Student: The target is putative ferric-chelate reductase 1 from Folsomia candida: MRNRVVCLLIIVMNSGNRVHFADSFSVSVPATRSVCKSMKPGHDQYKPQASSSSPGNVTTDITQVRGGETVDVTIYARNGEKFKGFYIQARDEKGAPIGTFNENTYVKTHSCGGIKSNAAHHVNSEDKTKVQVSWTAPANYNGRVQILATIVQRFNTYWTGIKANAISVVG

The starting nanobody is: QVQLQESGGGLVQPGGSLRLSCAASGTTSSLDNVGWYRQAPGKERELVASINAFGLTRYAESVEGRFTISRDNVKNTLYLQMNSLKPEDTAMYYCRDKDSDSWGQGTQVTVSS

Computed backbone of the complex, before any changes:
């Protein structure tokens, strides 16, 4: 019979077989320098798609916050589209990831450059149309912040550099 | 300076299982974008399974549903669980770091009755 060694399982029955929730498992996105800097799933022959063809966007609920306050970030697909994965950072004017994302049922985080939870990513590779996550601005920061996202529609098909409107963080 | 070392190959009967391992050594490296490939005598090397830094996977049609790729980022080790093995799976199996285009030396899998 089917024999799988993976992180987490969910069983769906049908006649004489199993319908796959095969990767109800949490994925692991390593916080390597390469991933943190590039926000790419790899650096091989498969390049990001042209930004004009992105199946989705990233937005925020507000564009001005005080240090220590939160912003709701939404990644969503355009009508009729889906995505399997995403990766989000909030970057300062020098391109460094800052602030903190909060994990939830649909979002895990990891720590780039040793700064806790400053990047957020998908929990699994199931099809998605909308994901929301809160981001907390760093305390004592004053400046502009750019939310950046990578959206992955399928293996080796992805878009980088997807931007929300800039956020002004004041004090 | 990363070195990749496969292990876990061997002789197995049809329907059996094996688990291959690929350990990275040398300079500290992460197996972010990696895959298993195989080559049977007289045939071209082919992709078996790959996993990228975002944890998305891809399988050759001939192994889908039977083989599972996974990795342990703490141990810096890539795995291939091979179930329901067939004689057609007989090959030398290699792991590859796709970002640096580095290959291991291979481990032989032989499926025969």
């Amino acid at each position: 019979m089917r024999n799988r060694v993976v992180c987490l399982l969910i069983i769906v029955m049908n006649s004489g077989n199993r319908v796959h929730f095969a990767d109800s498992f949490s994925v692991s996105v390593p916080a390597t320098r390469s991933v943190c800097k590039s926000m790419k799933p790899g650096h091989d022959q498969y390049k990001p798609q042209a930004s004009s063809s992105s199946p989705g966007n990233v937005t925020t609920d507000i564009t001005q916050v005080r240090g220590g306050e939160t912003v709701d970030v939404t990644i969503y697909a355009r009508n009729g589209e889906k995505f399997k994965g995403f990766y989000i950072q909030a970057r300062d004017e020098k391109g460094a990831p800052i602030g903190t994302f909060n994990e939830n049922t649909y979002v895990k985080t990891h720590s780039c450059g040793g700064i806790k939870s400053n990047a957020a990513h998908h929990v699994n590779s199931e099809d998605k149309t909308k994901v929301q996550v809160s981001w907390t601005a760093p305390a004592n920061y004053n400046g502009r912040v750019q939310i950046l996202a990578t959206i992955v529609q399928r293996f080796n098909t992805y878009w980088t550099g997807i931007k929300a409107n800039a956020i002004s963080v004041v004090g | 300076q990363v070195q990749l070392q496969e292990s876990g190959g061997g002789l197995v009967q049809p329907g059996g299982s094996l688990r291959l391992s690929c350990a990275a050594s040398g300079t500290t490296s992460s197996l972010d974008n990696v895959g298993w490939y195989r080559q049977a005598p007289g045939k071209e090397r082919e992709l078996v399974a790959s996993i990228n830094a975002f944890g998305l996977t891809r399988y050759a049609e001939s192994v889908e549903g039977r083989f599972t790729i996974s990795r342990d980022n703490v141990k810096n080790t890539l795995y291939l669980q091979m179930n329901s093995l067939k004689p057609e799976d007989t090959a030398m199996y290699y792991c590859r770091d796709k970002d640096s285009d580095s290959w291991g030396q291979g481990t032989q899998v032989t499926v025969s009755s």

Tutor: Every structure and change in binding discussed here is predicted rather than measured.

Student: Following N33->L/T57->G, how does the binder compare with the starting sequence?

Tutor: It is predicted to bind far worse. N33 in CDR1 rests against target G42 and hydrogen-bonds to D44. Leucine cannot make that bond, and lies against target N124 and S125 in a different pose. In CDR2, T57->G removes a faint contact with target F155. Either mutation could contribute.

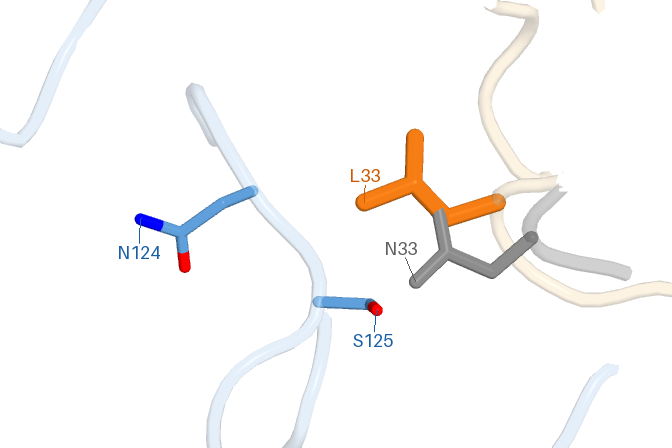
N33->L with target N124 and S125, the old binder overlaid on the new pose (old side chain gray, new orange, target residues blue). Each close-up shows one of several predicted models, with close polar atoms joined by dashes; the discussion ignores those that don't recur across predictions.

Student: True or false: T28->D is predicted to bind less tightly than the parent sequence.

Tutor: False; it is predicted to bind more tightly, and becomes the parent sequence. T28 in CDR1 has no lasting target contact, while aspartate grazes target R33. Attraction between opposite charges may help, though the contact is marginal.

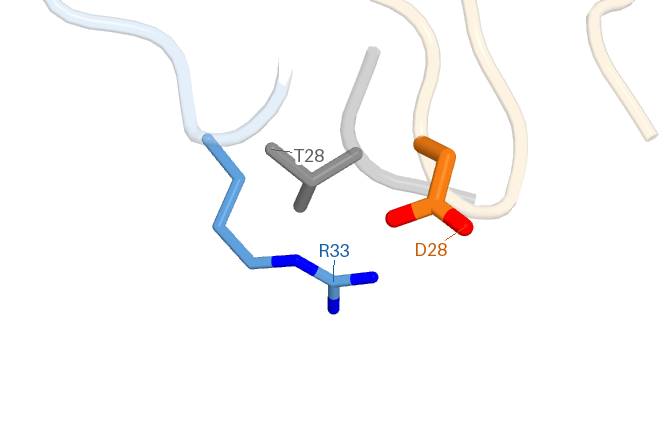
T28->D with target R33, the old binder overlaid on the new pose.

Student: Would L56->F outcompete the parent sequence for the target?

Tutor: Yes, the predictions suggest it would, so it is kept alongside D28. Leucine at this CDR2 position touches target S125, V152 and F155. Phenylalanine retains these and also reaches target K84, G85 and H122, so its broad ring probably covers this surface more fully.

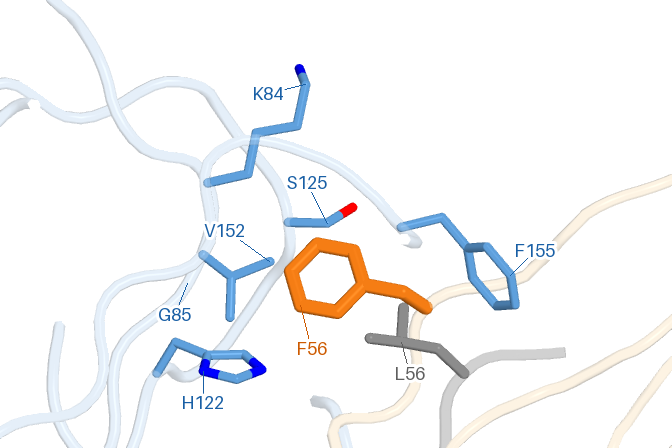
L56->F with target K84, G85, H122, S125, V152 and F155.

Student: How does D32->Y/R58->K compare with the new parent sequence?

Tutor: Its computed binding is far worse. D32 in CDR1 hydrogen-bonds to target T32, whereas tyrosine only brushes that area. In CDR2, lysine keeps R58's contact with target F155 but not its hydrogen bond to target Y46. The pose shifts too. The lost bonds may matter, but their effects cannot be separated.

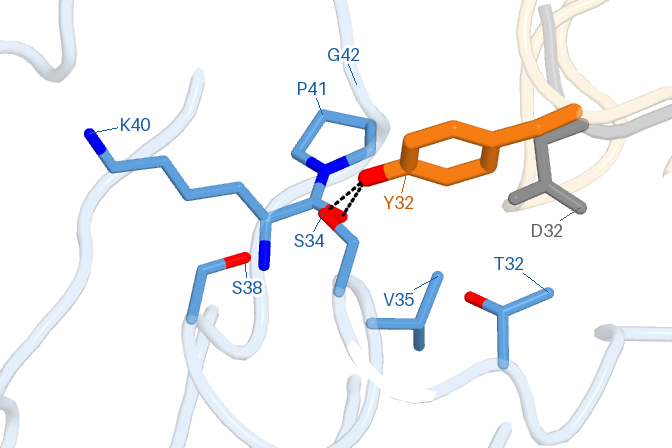
D32->Y with target T32, S34, V35 and P41, the old binder overlaid on the new pose.

Student: True or false: N33->F weakens predicted binding.

Tutor: True, by a large margin. The ring lies against target Q45 and F155 instead of G42 and D44, and N33's hydrogen bond is gone. As the binder shifts, CDR3 loses K98's salt bridge to target D44 and D99's hydrogen bond to the target H43 backbone. A bulky hydrophobic residue seems to disrupt this whole polar patch.

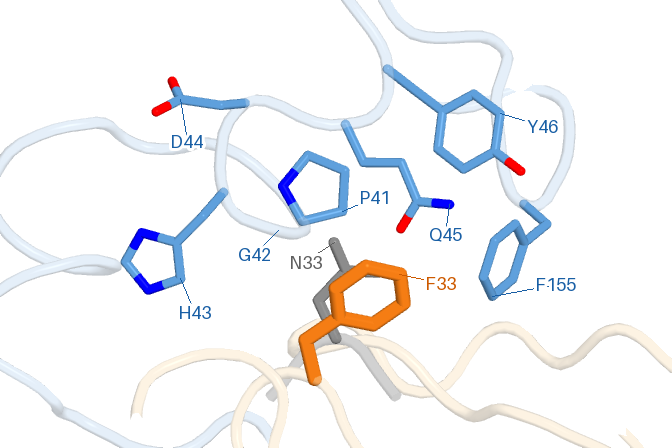
N33->F with target G42, H43, D44, Q45 and F155.

Student: Would L31->I/R58->N outcompete the parent sequence?

Tutor: Plausibly not; they look evenly matched in the predictions, and the parent sequence stays. Neither residue at CDR1 position 31 makes a persistent target contact. In a shifted pose, N58 still touches target F155 but lacks the bond to target Y46, suggesting that bond is dispensable.

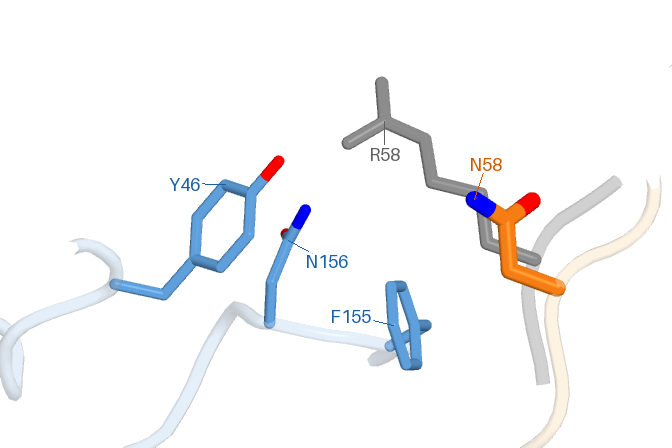
R58->N with target Y46, F155 and N156.

Student: Following N33->Q/R58->K, how does binding compare?

Tutor: It is predicted to be worse. Glutamine preserves the bond to target D44 and adds one to the H43 backbone, while K58 still bonds to target Y46. But the pose shifts, and although new contacts form, A53 stops packing against target P41, F54 leaves target M39, and framework R71 loses its bond to target S28. The longer amide may displace the binder, though the lysine could also be responsible.

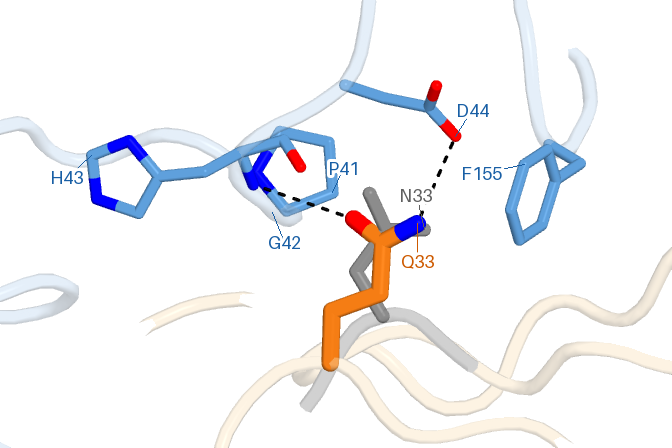
N33->Q with target G42, H43 and D44.

Student: True or false: V34->S/R58->N is expected to bind less tightly than the parent sequence.

Tutor: True, far less tightly in the predictions. Position 34 in CDR1 has no stable target contact before or after, and N58 again keeps target F155 but not Y46. The binder moves, breaking the bonds from N33 to target D44 and from R71 to target S28. Since R58->N is tolerated alongside L31->I, suspicion falls on serine: the valine may support the loop from within.

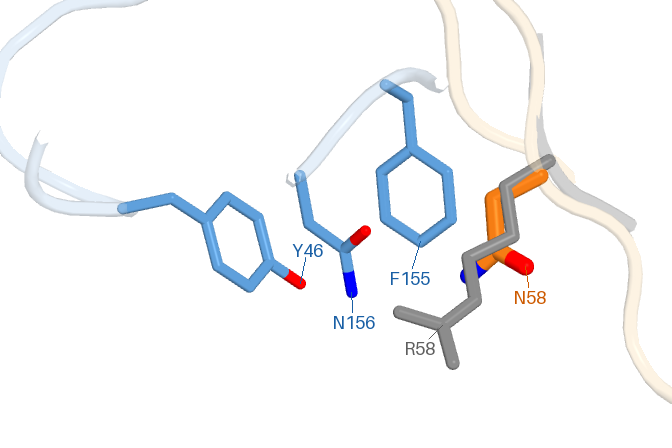
R58->N with target Y46, F155 and N156.

Student: Would D32->Y/K98->Y outcompete the parent sequence?

Tutor: No, it is predicted to lose. Y32 lies against target P30 and T32 without the aspartate's hydrogen bond. Y98 touches target H43, but has no charge to sustain the salt bridge with D44. In the shifted pose, binder N33 trades its bond to D44 for one to H43, and binder D99 loses its bond to H43. Aromatic packing appears a poor substitute for these polar links.

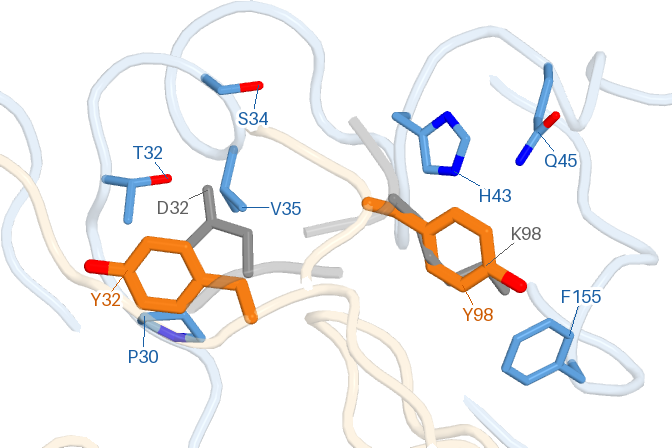
D32->Y/K98->Y with target P30, T32 and H43.

Student: How does G55->V compare with the parent sequence?

Tutor: It is modelled to bind comparably, and is not kept. This CDR2 glycine only skims target V27, while valine sits against target V27 and V29. The pose adjusts, with binder N73 gaining a bond to the target S28 backbone as R71 loses its own. The gains and losses may cancel.

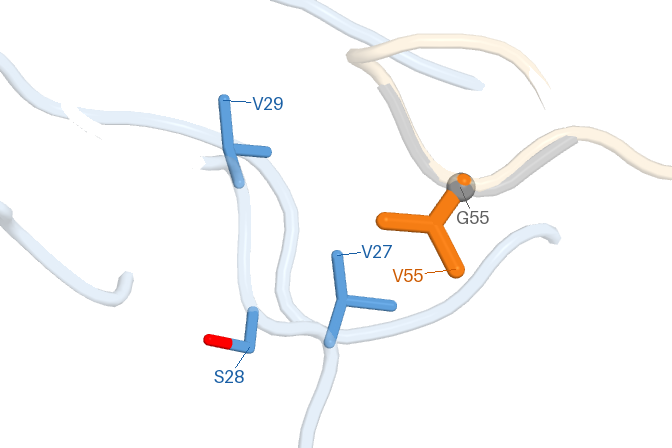
G55->V with target V27, S28 and V29.

Student: True or false: F54->P lowers predicted affinity.

Tutor: True, greatly. F54 in CDR2 nestles among target V29, M39, K40, P41, Y87, H122, T150 and V152, and its backbone hydrogen-bonds to H122. The proline design cannot be placed reliably, so its contacts are unknown. Proline lacks both the aromatic ring and a backbone NH, and restricts loop shape; any of these could matter.

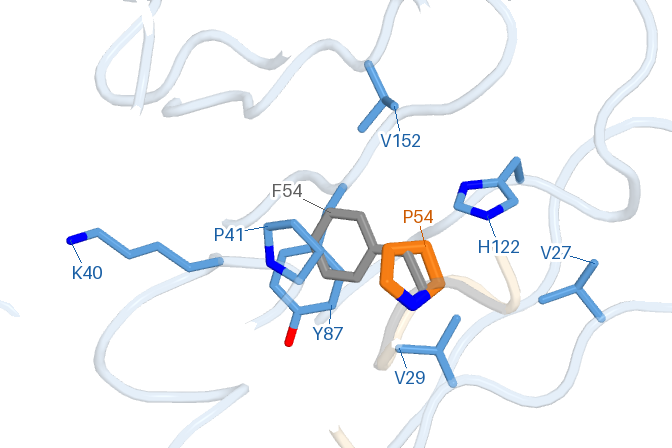
F54->P overlaid on the parent sequence's pose, with target P41, Y87, H122 and V152.

Student: Would A53->M outcompete the parent sequence?

Tutor: No, it is expected to lose heavily. A53 in CDR2 sits against target P41, and their backbones share a hydrogen bond. No dependable pose emerges with methionine. Such a close approach probably leaves little room for a long side chain.

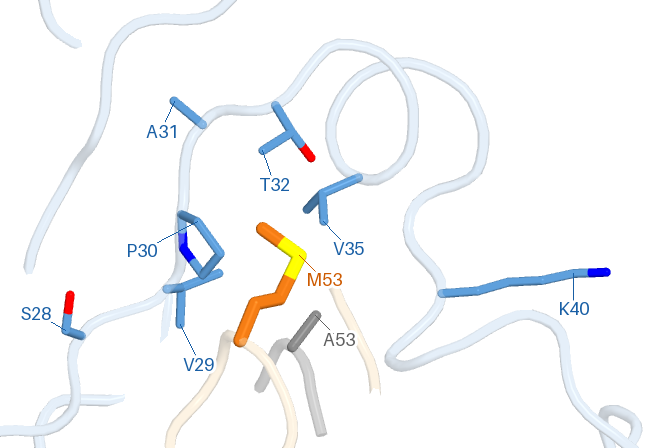
A53->M overlaid on the parent sequence's pose, with target V29, P30, V35 and K40.

Student: Following N52->T/D99->Y, how does the design fare?

Tutor: Its predicted binding is far worse. N52 in CDR2 touches target P41 and bonds to the F155 backbone, while D99 lies against target G42 and bonds to the H43 backbone. The mutant's placement is uncertain. Both original side chains may suit these backbone groups, but neither mutation can be blamed alone.

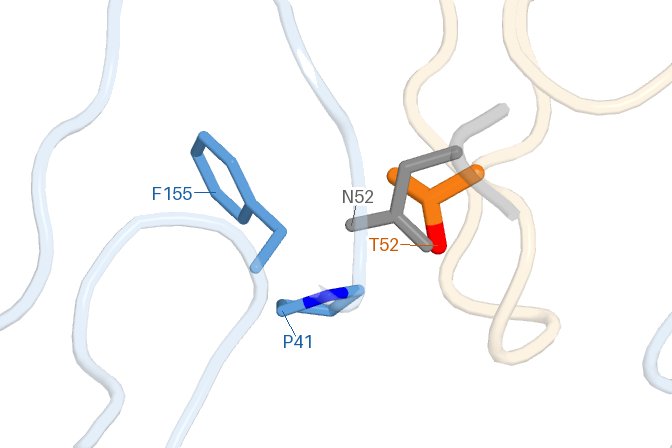
N52->T with target P41 and F155.

Student: True or false: A53->R/F54->M is predicted to bind less tightly.

Tutor: True, by a wide margin. The contacts around target P41 and H122 give way to another pose, with R53 bonding to the target D61 backbone and M54 touching target T74. Adding a long charged residue while removing the ring plausibly spoils the fit of CDR2.

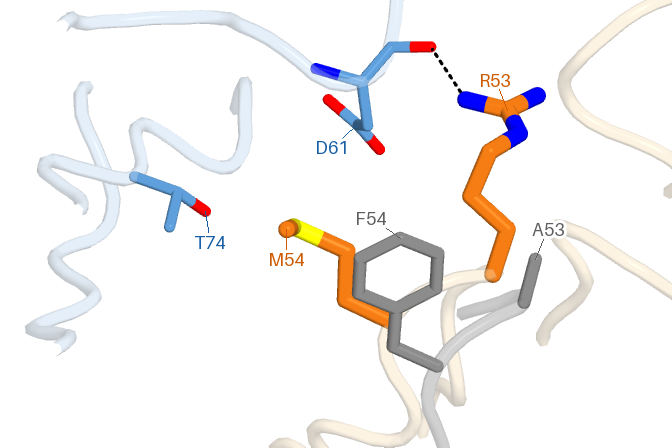
A53->R/F54->M with target D61 and T74, the old binder overlaid on the new pose.

Student: Would S29->A/R58->N outcompete the parent sequence?

Tutor: Yes, it is predicted to, and both mutations are kept. Neither residue at CDR1 position 29 holds a target contact, and N58 retains target F155 while giving up Y46. The pose shifts, and K98 now packs against its salt-bridge partner, target D44. These contacts do not clearly explain the gain, and neither mutation earns sole credit.

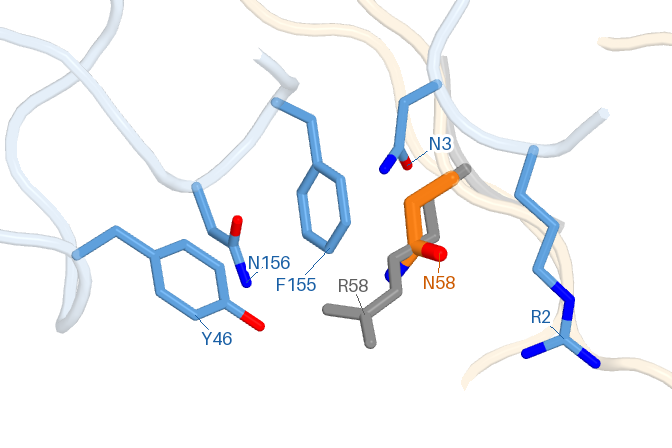
R58->N with target Y46, F155 and N156.

Student: Which design is best overall?

Tutor: The one carrying T28->D/S29->A/L56->F/R58->N, predicted to bind far better than the start, with a confidently modelled interface: QVQLQESGGGLVQPGGSLRLSCAASGTDASLDNVGWYRQAPGKERELVASINAFGFTNYAESVEGRFTISRDNVKNTLYLQMNSLKPEDTAMYYCRDKDSDSWGQGTQVTVSS

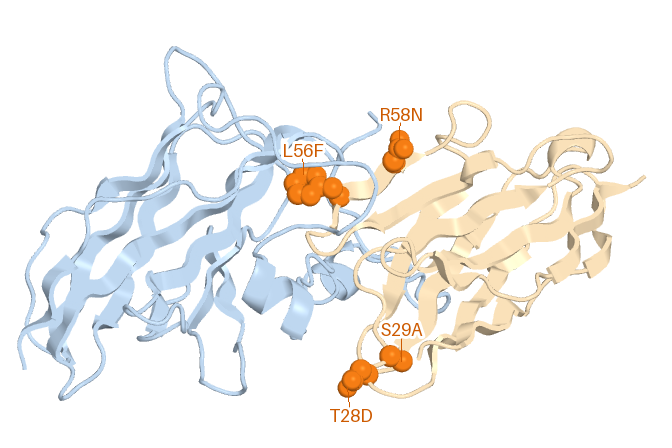
The final complex, with the target pale blue, the binder pale orange and side chains that differ from the start as orange spheres.

Student: What does this target want from a binder?

Tutor: The predictions favor a CDR2 core with small A53 against target P41, and aromatic F54 and F56 against target H122 and V152. Around it they favor polar partners: D32 for target T32, N33 and positively charged K98 for target D44, N52 and D99 for the target backbone, and framework R71 and N73 for target S28. Several of these change only in pairs, and the framework residues never change, so their individual importance is less certain.

Aspartate is favored at binder position 28, near target R33, while position 55 tolerates valine and position 58 can take asparagine, depending on the accompanying mutation. The predictions argue against long side chains at 53, proline at 54 and bulky hydrophobic residues at 33, and more tentatively against tyrosine at 32 or 98 and serine at 34.